Nanobody substitutions at the interface with ribosomal protein uS17

A glutamate stands out in the binding site on uS17, a small ribosomal subunit protein from the Patescibacteria group, because the starting nanobody hydrogen-bonds to both its side chain and its backbone. Around it lie strands that mix aliphatic residues with arginines. All structures here are models, and every effect on binding comes from calculation rather than experiment.

Target sequence: MTTTNSSKRTDVRRSLIGTVTSNAMAKTIVVRVERMVQHPKYGKTYMVSKKYKAHDAEGKARLGDVVEIQETRPLSADKRWRYIKTITENK

Starting nanobody: EVQLVESGGGVVQPGGSLRLSCAASGSILSPQLMAWYRQAPGKQRELVALILLNGLENSADSVKGRFTISRVNAKDTVYLQMNSLRPEDTALYYCYMADTVNFLLLSYWGQGTLVTVSS

This is the structural model for those sequences.
């Protein structure tokens, strides 16, 4: 079966916005992403937080930056995201 | 469908103050990011200030200490308090919001509100 999918759903790349919480590893940043979710049964909202490892080949992201990362092919066992751009630099 | 409605622009003298507001219609969840951009005649659009869902905020160096961004998550509303206005702050100010729906980043822009700082 060919993986060349004519459907739009298999070519959509996920993007996330978050804050860089670590850039200690070579070409790798950790980005904390927070978003509000609504409970499916009760309707109340709550904030969830998750950390993502992202590839930063050029080392552009700095600790505390607000960045956009985008889903990519796996670069290692636990690195499936890449740095796209800095939205704002840390002060 | 989400629409952003800006208000609060106007004409003000140097040193004056204005408060911009922007509300999102149709949203049930607070956007991850709310921001204000501006575009002066003949210049590219630039980020003025942003605020994240957790309250972390940042602003352009040119407006630090003079402009304060804030948000009210329950109303999906963002504000920009502009103090000590200068003629170089004259621009069309755009509200911007970004949110993730099913890991897709969606972006929304307002139509802009004009701020004119002149004597």
């Amino acid at each position: 079966m060919t993986t060349t999918n004519s459907s739009k759903r298999t070519d959509v790349r996920r993007s996330l916005i978050g804050t860089v919480t670590s850039n200690a590893m070579a070409k790798t940043i950790v980005v904390r992403v927070e978003r509000m979710v609504q409970h499916p049964k009760y309707g109340k909202t709550y904030m969830v937080s998750k950390k993502y490892k992202a590839h930063d080949a050029e080392g552009k992201a700095r600790l505390g930056d607000v960045v956009e990362i985008q889903e990519t092919r796996p670069l290692s066992a636990d690195k499936r995201w890449r740095y796209i751009k800095t939205i704002t630099e840390n002060k | 469908e989400v629409q952003l409605v800006e208000s609060g622009g106007g004409v003000v003298q140097p040193g004056g103050s204005l408060r911009l507001s922007c509300a999102a219609s149709g949203s049930i969840l607070s956007p991850q990011l709310m921001a204000w951009y501006r575009q002066a005649p003949g210049k590219q659009r630039e980020l003025v200030a942003l605020i994240l869902l957790n309250g972390l905020e940042n602003s352009a160096d040119s407006v630090k200490g003079r402009f304060t961004i804030s948000r009210v998550n329950a109303k999906d509303t963002v504000y920009l308090q502009m103090n000590s206005l200068r003629p170089e702050d004259t621009a069309l100010y755009y509200c911007y919001m970004a949110d993730t729906v099913n890991f897709l980043l969606l972006s929304y822009w307002g139509q802009g509100t004009l701020v004119t700082v002149s004597s």

Residues are numbered sequentially along each chain, without an antibody numbering scheme. Each variant is made from, and compared with, the baseline, meaning the best design up to that point.

1. F103Y adds a hydroxyl to a CDR3 phenylalanine that rests against target Arg14 and Leu16 and shares a backbone hydrogen bond with Ser15. Predicted binding is essentially unchanged, and the starting design remains the baseline. The tyrosine keeps Arg14 and reaches target Trp81, but gives up Leu16 and the Ser15 bond. The exchange appears to be roughly even.

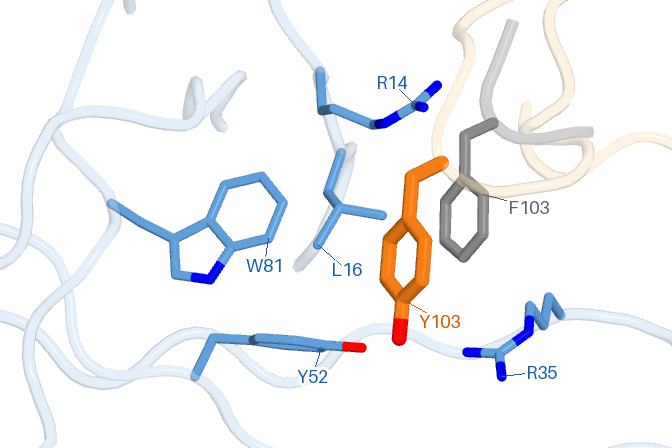
F103Y beside target Arg14, Leu16 and Trp81, with the old side chain in gray, the new one in orange and target residues in blue. These views use one predicted model apiece and draw its polar contacts as dashes; the text counts only contacts that most of the models share.

2. T100L replaces a CDR3 threonine that only grazes target Ser15 and Leu16. The calculation favors the substitution, and it enters the baseline. Leu100 lies against target Leu16 and Arg35, although binder Gln32 loses its own contact with Arg35. A longer, nonpolar side chain probably fills space that threonine leaves open, meeting a leucine and the aliphatic stem of an arginine.

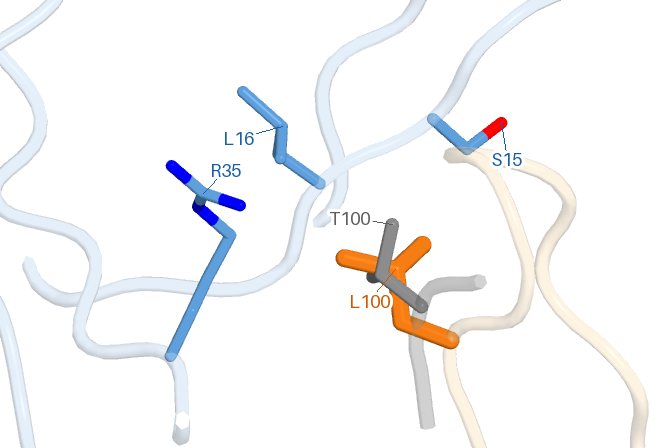
T100L with target Ser15, Leu16 and Arg35.

3. L104Y puts an aromatic ring in place of a CDR3 leucine that has marginal contact with target Val12 and Arg13. This variant is predicted to bind more tightly and becomes the baseline. Tyr104 settles against target Arg13 and Arg14, while binder Leu47 and Leu50 gain contacts with target Ile87 and Val66, respectively. Aromatic faces pair well with arginine side chains, which may explain why tyrosine suits this basic loop.

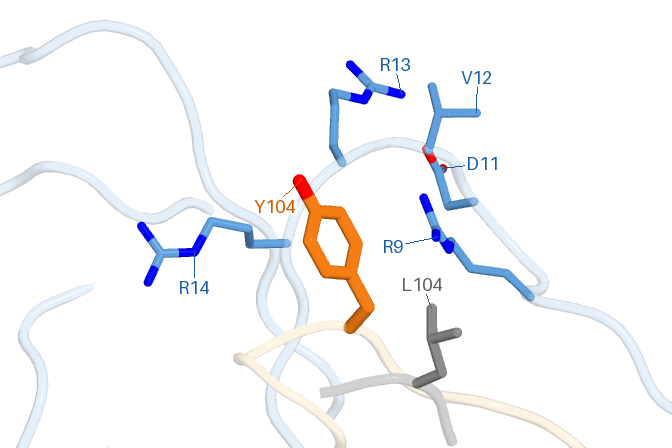
L104Y with the target segment that includes Val12, Arg13 and Arg14.

4. F103E and Y104W are introduced together in CDR3. In the baseline, Phe103 contacts target Arg14, Leu16 and Arg35, and Tyr104 contacts Arg13 and Arg14. Predicted binding is reduced, so neither is kept. Glu103 forms salt bridges with target Arg14 and Lys50 and a hydrogen bond with Tyr52, but leaves Arg35; Trp104 retains the arginines and adds target Asp11. The cost of stripping water from a carboxylate may outweigh its new bonds, but the loss cannot be assigned to either substitution alone.

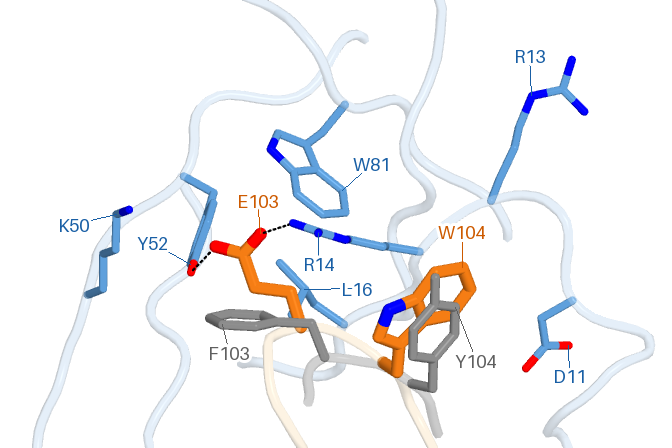
F103E and Y104W with target residues including Arg13, Arg14, Lys50 and Tyr52.

5. Q32N shortens a CDR1 glutamine that hydrogen-bonds to the backbone of target Ile17 and Glu34. The result is a predicted loss, and Gln32 stays. Asparagine holds the Glu34 bond but not the one to Ile17. With one methylene fewer, the amide is probably too short to bridge the two strands.

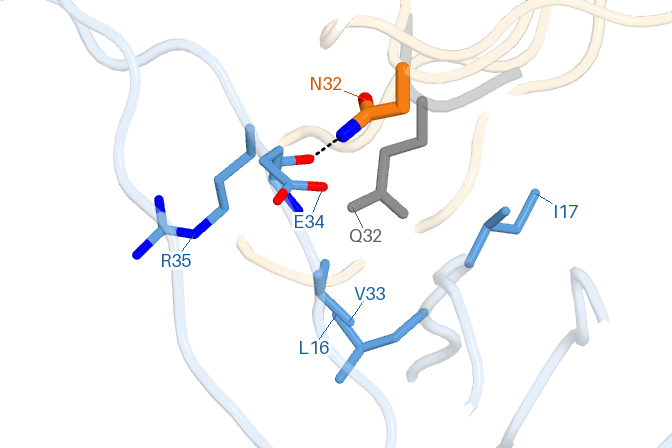
Q32N with target Ile17, Glu34 and their neighbors.

6. N54R places a positive charge in CDR2, where asparagine touches and hydrogen-bonds to target Glu34. The variant is predicted to bind far more weakly and is dropped. Arg54 does form a salt bridge with Glu34 and contacts target Met47, but binder Tyr104 loses target Arg13. These contacts do not account well for so large a loss. One possibility is that a long cation fits poorly beside a glutamate that itself lies near target Arg32.

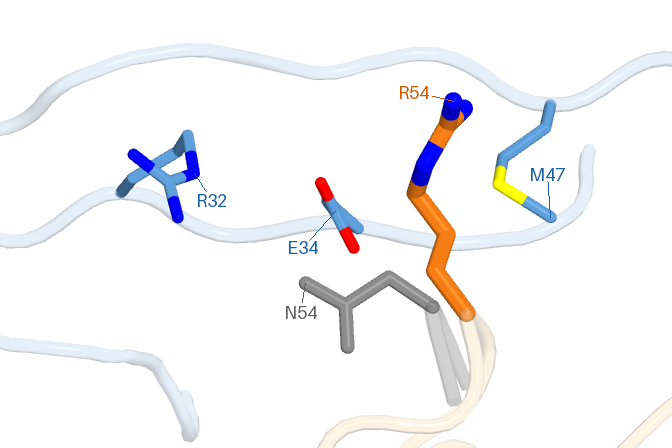
N54R with target Arg32, Glu34 and Met47.

7. N102S shrinks a CDR3 asparagine that just brushes target Arg14. The substitution is expected to hurt and is not retained. Serine is equally peripheral, so direct contacts offer no explanation. Binder Leu47 and Leu50 lose target Ile87 and Val66, which could reflect a small shift of the whole nanobody.

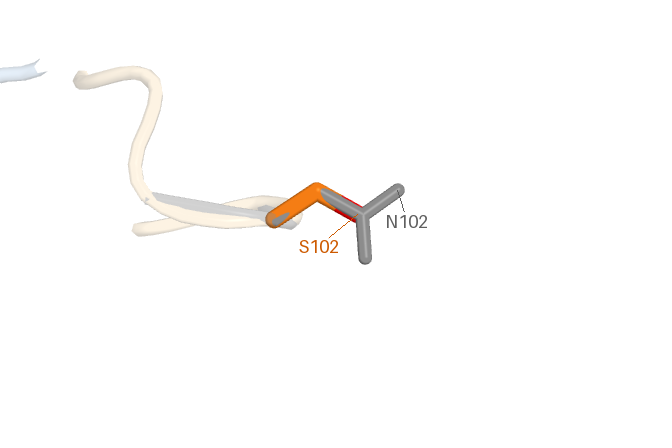
N102S, with no target residue near enough to be drawn.

8. L53Y enlarges a CDR2 leucine nestled among target Glu34, Arg35, Met36 and Met47. The calculation strongly disfavors it, leaving the baseline as it is. Of those partners, tyrosine keeps only Met47, and neighboring binder Asn54 loses its hydrogen bond to Glu34. The rigid ring seems unable to occupy the leucine's place and may push CDR2 away from the strand.

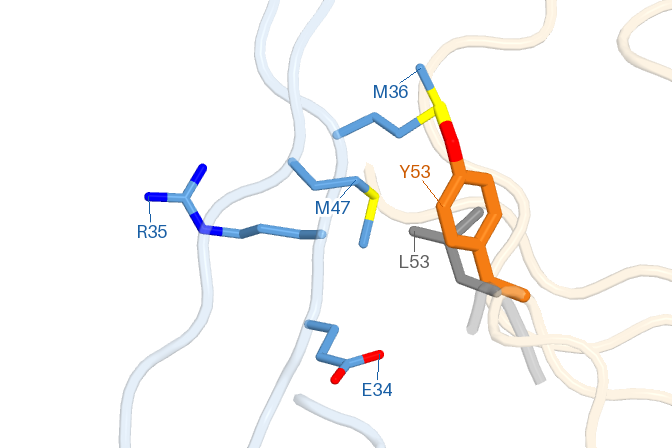
L53Y with target Glu34, Arg35, Met36 and Met47.

9. L33R swaps arginine for a CDR1 leucine that lies against target Ile17 and Ile87. A large predicted loss follows, and the leucine is kept. The model cannot place this variant on the target reliably, so its contacts are unknown. A charge forced against isoleucines would lack a polar partner, which is a plausible cause.

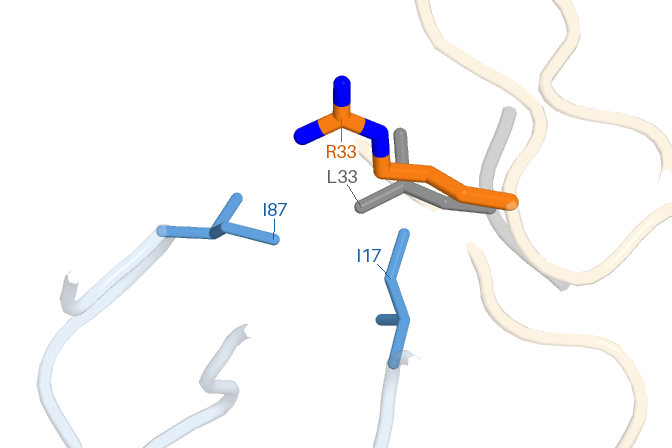
L33R at the position facing target Ile17 and Ile87.

10. L29Q and L100I alter CDR1 and CDR3 at once. By now Leu29 makes only faint contact with target Met36, whereas Leu100 sits against Leu16 and Arg35. The pair is predicted to bind more weakly and is discarded. Gln29 merely skims target Thr45, Ile100 trades Arg35 for Ile17, and binder Gln32 loses its bond to the Glu34 backbone. Branching close to the backbone may limit the reach of isoleucine, though the two effects are not separated.

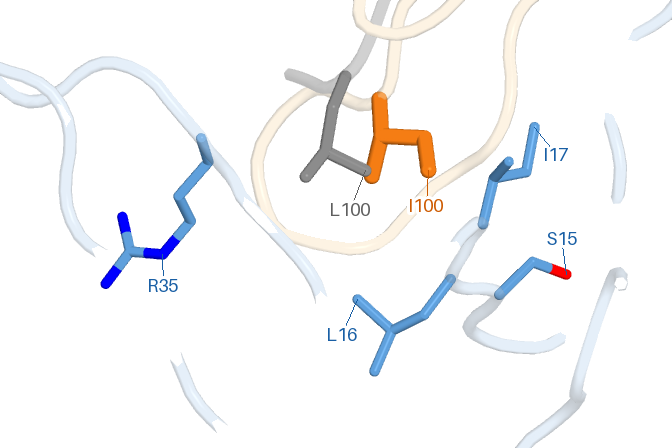
L100I with target Ser15, Leu16, Ile17 and Arg35.

11. N58R and L106A combine a longer side chain in CDR2 with a shorter one in CDR3. Asn58 contacts target Thr88 and hydrogen-bonds to the Glu89 backbone, while Leu106 hardly meets target Lys8 and Arg9. Predicted binding is improved, and both substitutions join the baseline. Arg58 preserves the asparagine's interactions, adds a hydrogen bond to the backbone of target Gly64 and contacts Asn90. Ala106 remains peripheral, but binder Leu105 and Ser107 now form backbone hydrogen bonds with target Asp11 and Arg9, and binder Asp61 pairs with target Lys91. The reach of arginine, extra room for the target's N-terminal segment, or both could be responsible.

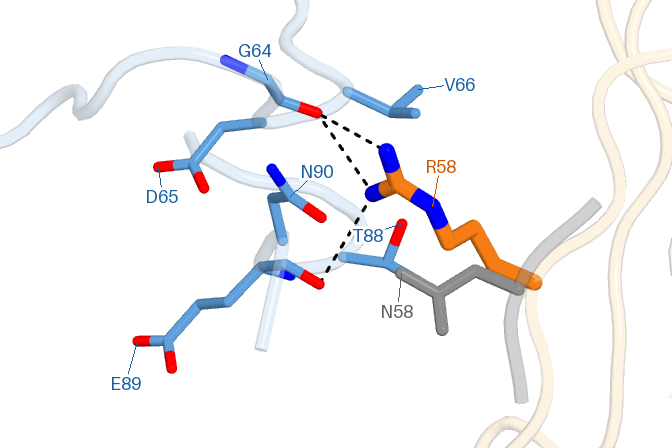
N58R with target residues including Gly64, Thr88, Glu89 and Asn90.

12. L105Y targets a CDR3 leucine that covers target Ser15, Leu16 and Ile17 and shares a backbone hydrogen bond with Asp11. It is expected to hurt substantially and is set aside. Tyrosine contacts only Ser15. The Asp11 bond disappears, as do the interactions of binder Ser107, Tyr108 and Trp109 with target Arg9, Lys8 and Ser7. The bulkier side chain probably disturbs the pairing with this N-terminal strand.

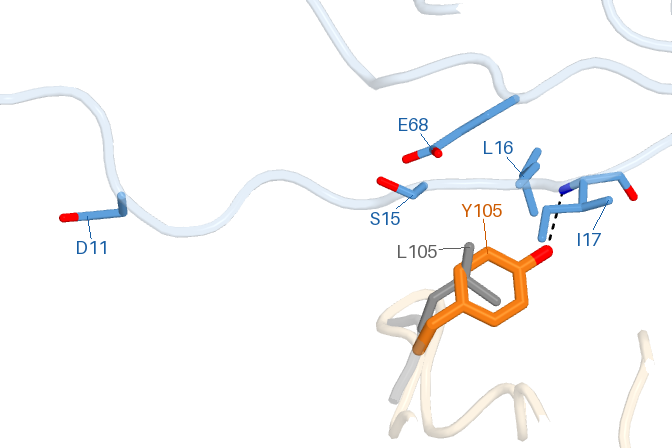
L105Y with target Asp11, Ser15, Leu16, Ile17 and Glu68.

13. L105F tests a ring without the hydroxyl in place of the same leucine, over target Ser15, Leu16 and Ile17. Predicted binding is reduced, though less severely than with tyrosine, and Leu105 is retained. Phenylalanine keeps these partners and adds target Glu68, yet the backbone bonds to target Asp11, Arg9 and Ser7 are again lost. The two variants together suggest that ring bulk disrupts the backbone pairing and that the hydroxyl adds a further penalty.

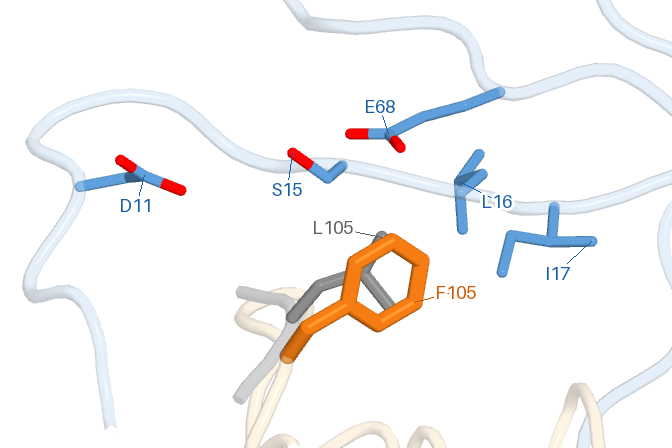
L105F with target Asp11, Ser15, Leu16, Ile17 and Glu68.

14. L52D substitutes aspartate for a CDR2 leucine in contact with target Val66. Predicted binding falls sharply, and the baseline stands. No trustworthy arrangement of the complex emerges. As with binder position 33, the likely problem is a charge facing a nonpolar surface, this time a negative one.

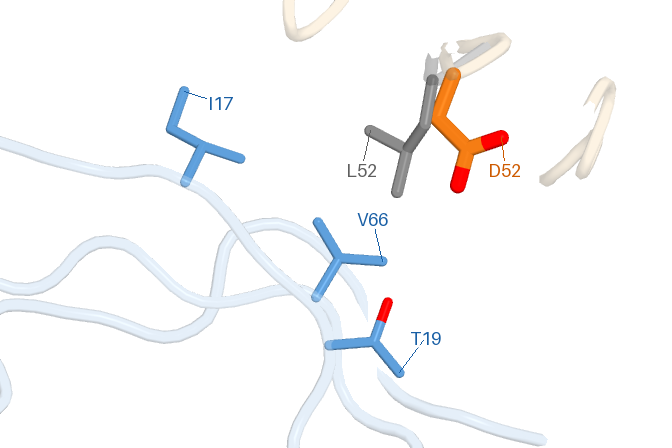
L52D at the position near target Ile17, Thr19 and Val66.

15. S30R lengthens a CDR1 serine that, in the baseline, touches target Met36 and hydrogen-bonds to its backbone. The calculation disfavors the change, so serine remains. Arginine still contacts Met36 but makes no such bond. A small hydroxyl is apparently better placed for that nearby backbone than a group at the end of a long chain.

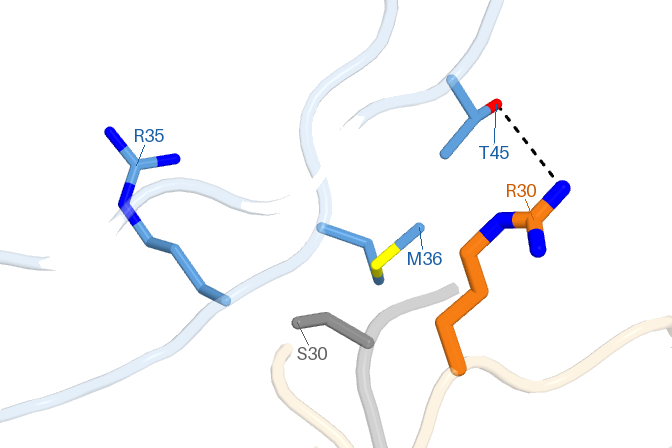
S30R with target Arg35, Met36 and Thr45.

16. A106I restores bulk to a CDR3 position where alanine lightly touches target Lys8, Arg9 and Thr10. There is no appreciable change in predicted binding, and Ala106 is kept. Isoleucine rests against Lys8, with no other contacts lost. The position seems tolerant of size, which weakens the idea that extra room drives the predicted gain in variant 11, without isolating the contribution of Arg58.

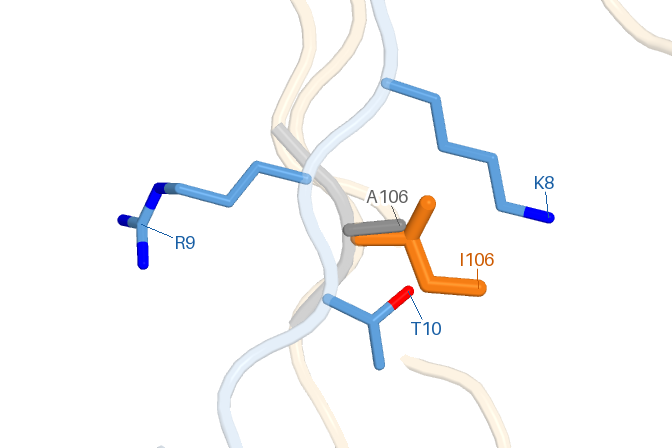
A106I with target Lys8, Arg9 and Thr10.

The best design overall is variant 11, which carries N58R, T100L, L104Y and L106A. It is predicted to bind much more tightly than the starting nanobody, and its interface is modelled with confidence.

Final nanobody: EVQLVESGGGVVQPGGSLRLSCAASGSILSPQLMAWYRQAPGKQRELVALILLNGLERSADSVKGRFTISRVNAKDTVYLQMNSLRPEDTALYYCYMADLVNFYLASYWGQGTLVTVSS

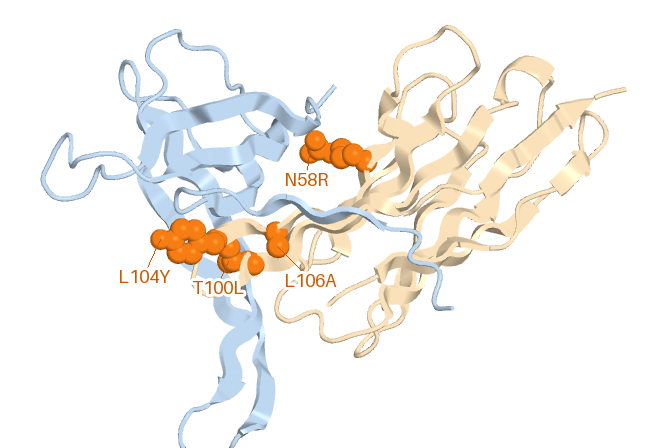
The final complex, with the target in pale blue, the nanobody in pale orange and the side chains that differ from the start as orange spheres.

For this target, the predictions favor a core of leucines: binder Leu33 against target Ile17 and Ile87, Leu52 against Val66, Leu53 along Glu34 to Met36, Leu100 against Leu16 and Arg35, and Leu105 over Ser15 to Ile17. Aromatic residues are favored beside target Arg13 and Arg14, with tyrosine at binder position 104 and either phenylalanine or tyrosine at 103.

Around this core, the calculations prefer polar side chains of matching length: binder Ser30 for the backbone of target Met36, Gln32 for the backbone of Ile17 and Glu34, and Asn54 for the Glu34 side chain. Arg58, which reaches target Gly64 and Glu89, is favored in combination with L106A, and position 106 accepts alanine or isoleucine. Asparagine is preferred to serine at 102, for unclear reasons.

The predictions argue against arginine at binder positions 30, 33 and 54, aspartate at 52, rings at 53 and 105, and changes that break the backbone pairing with the target's N-terminal strand. A new salt bridge does not by itself ensure a predicted gain.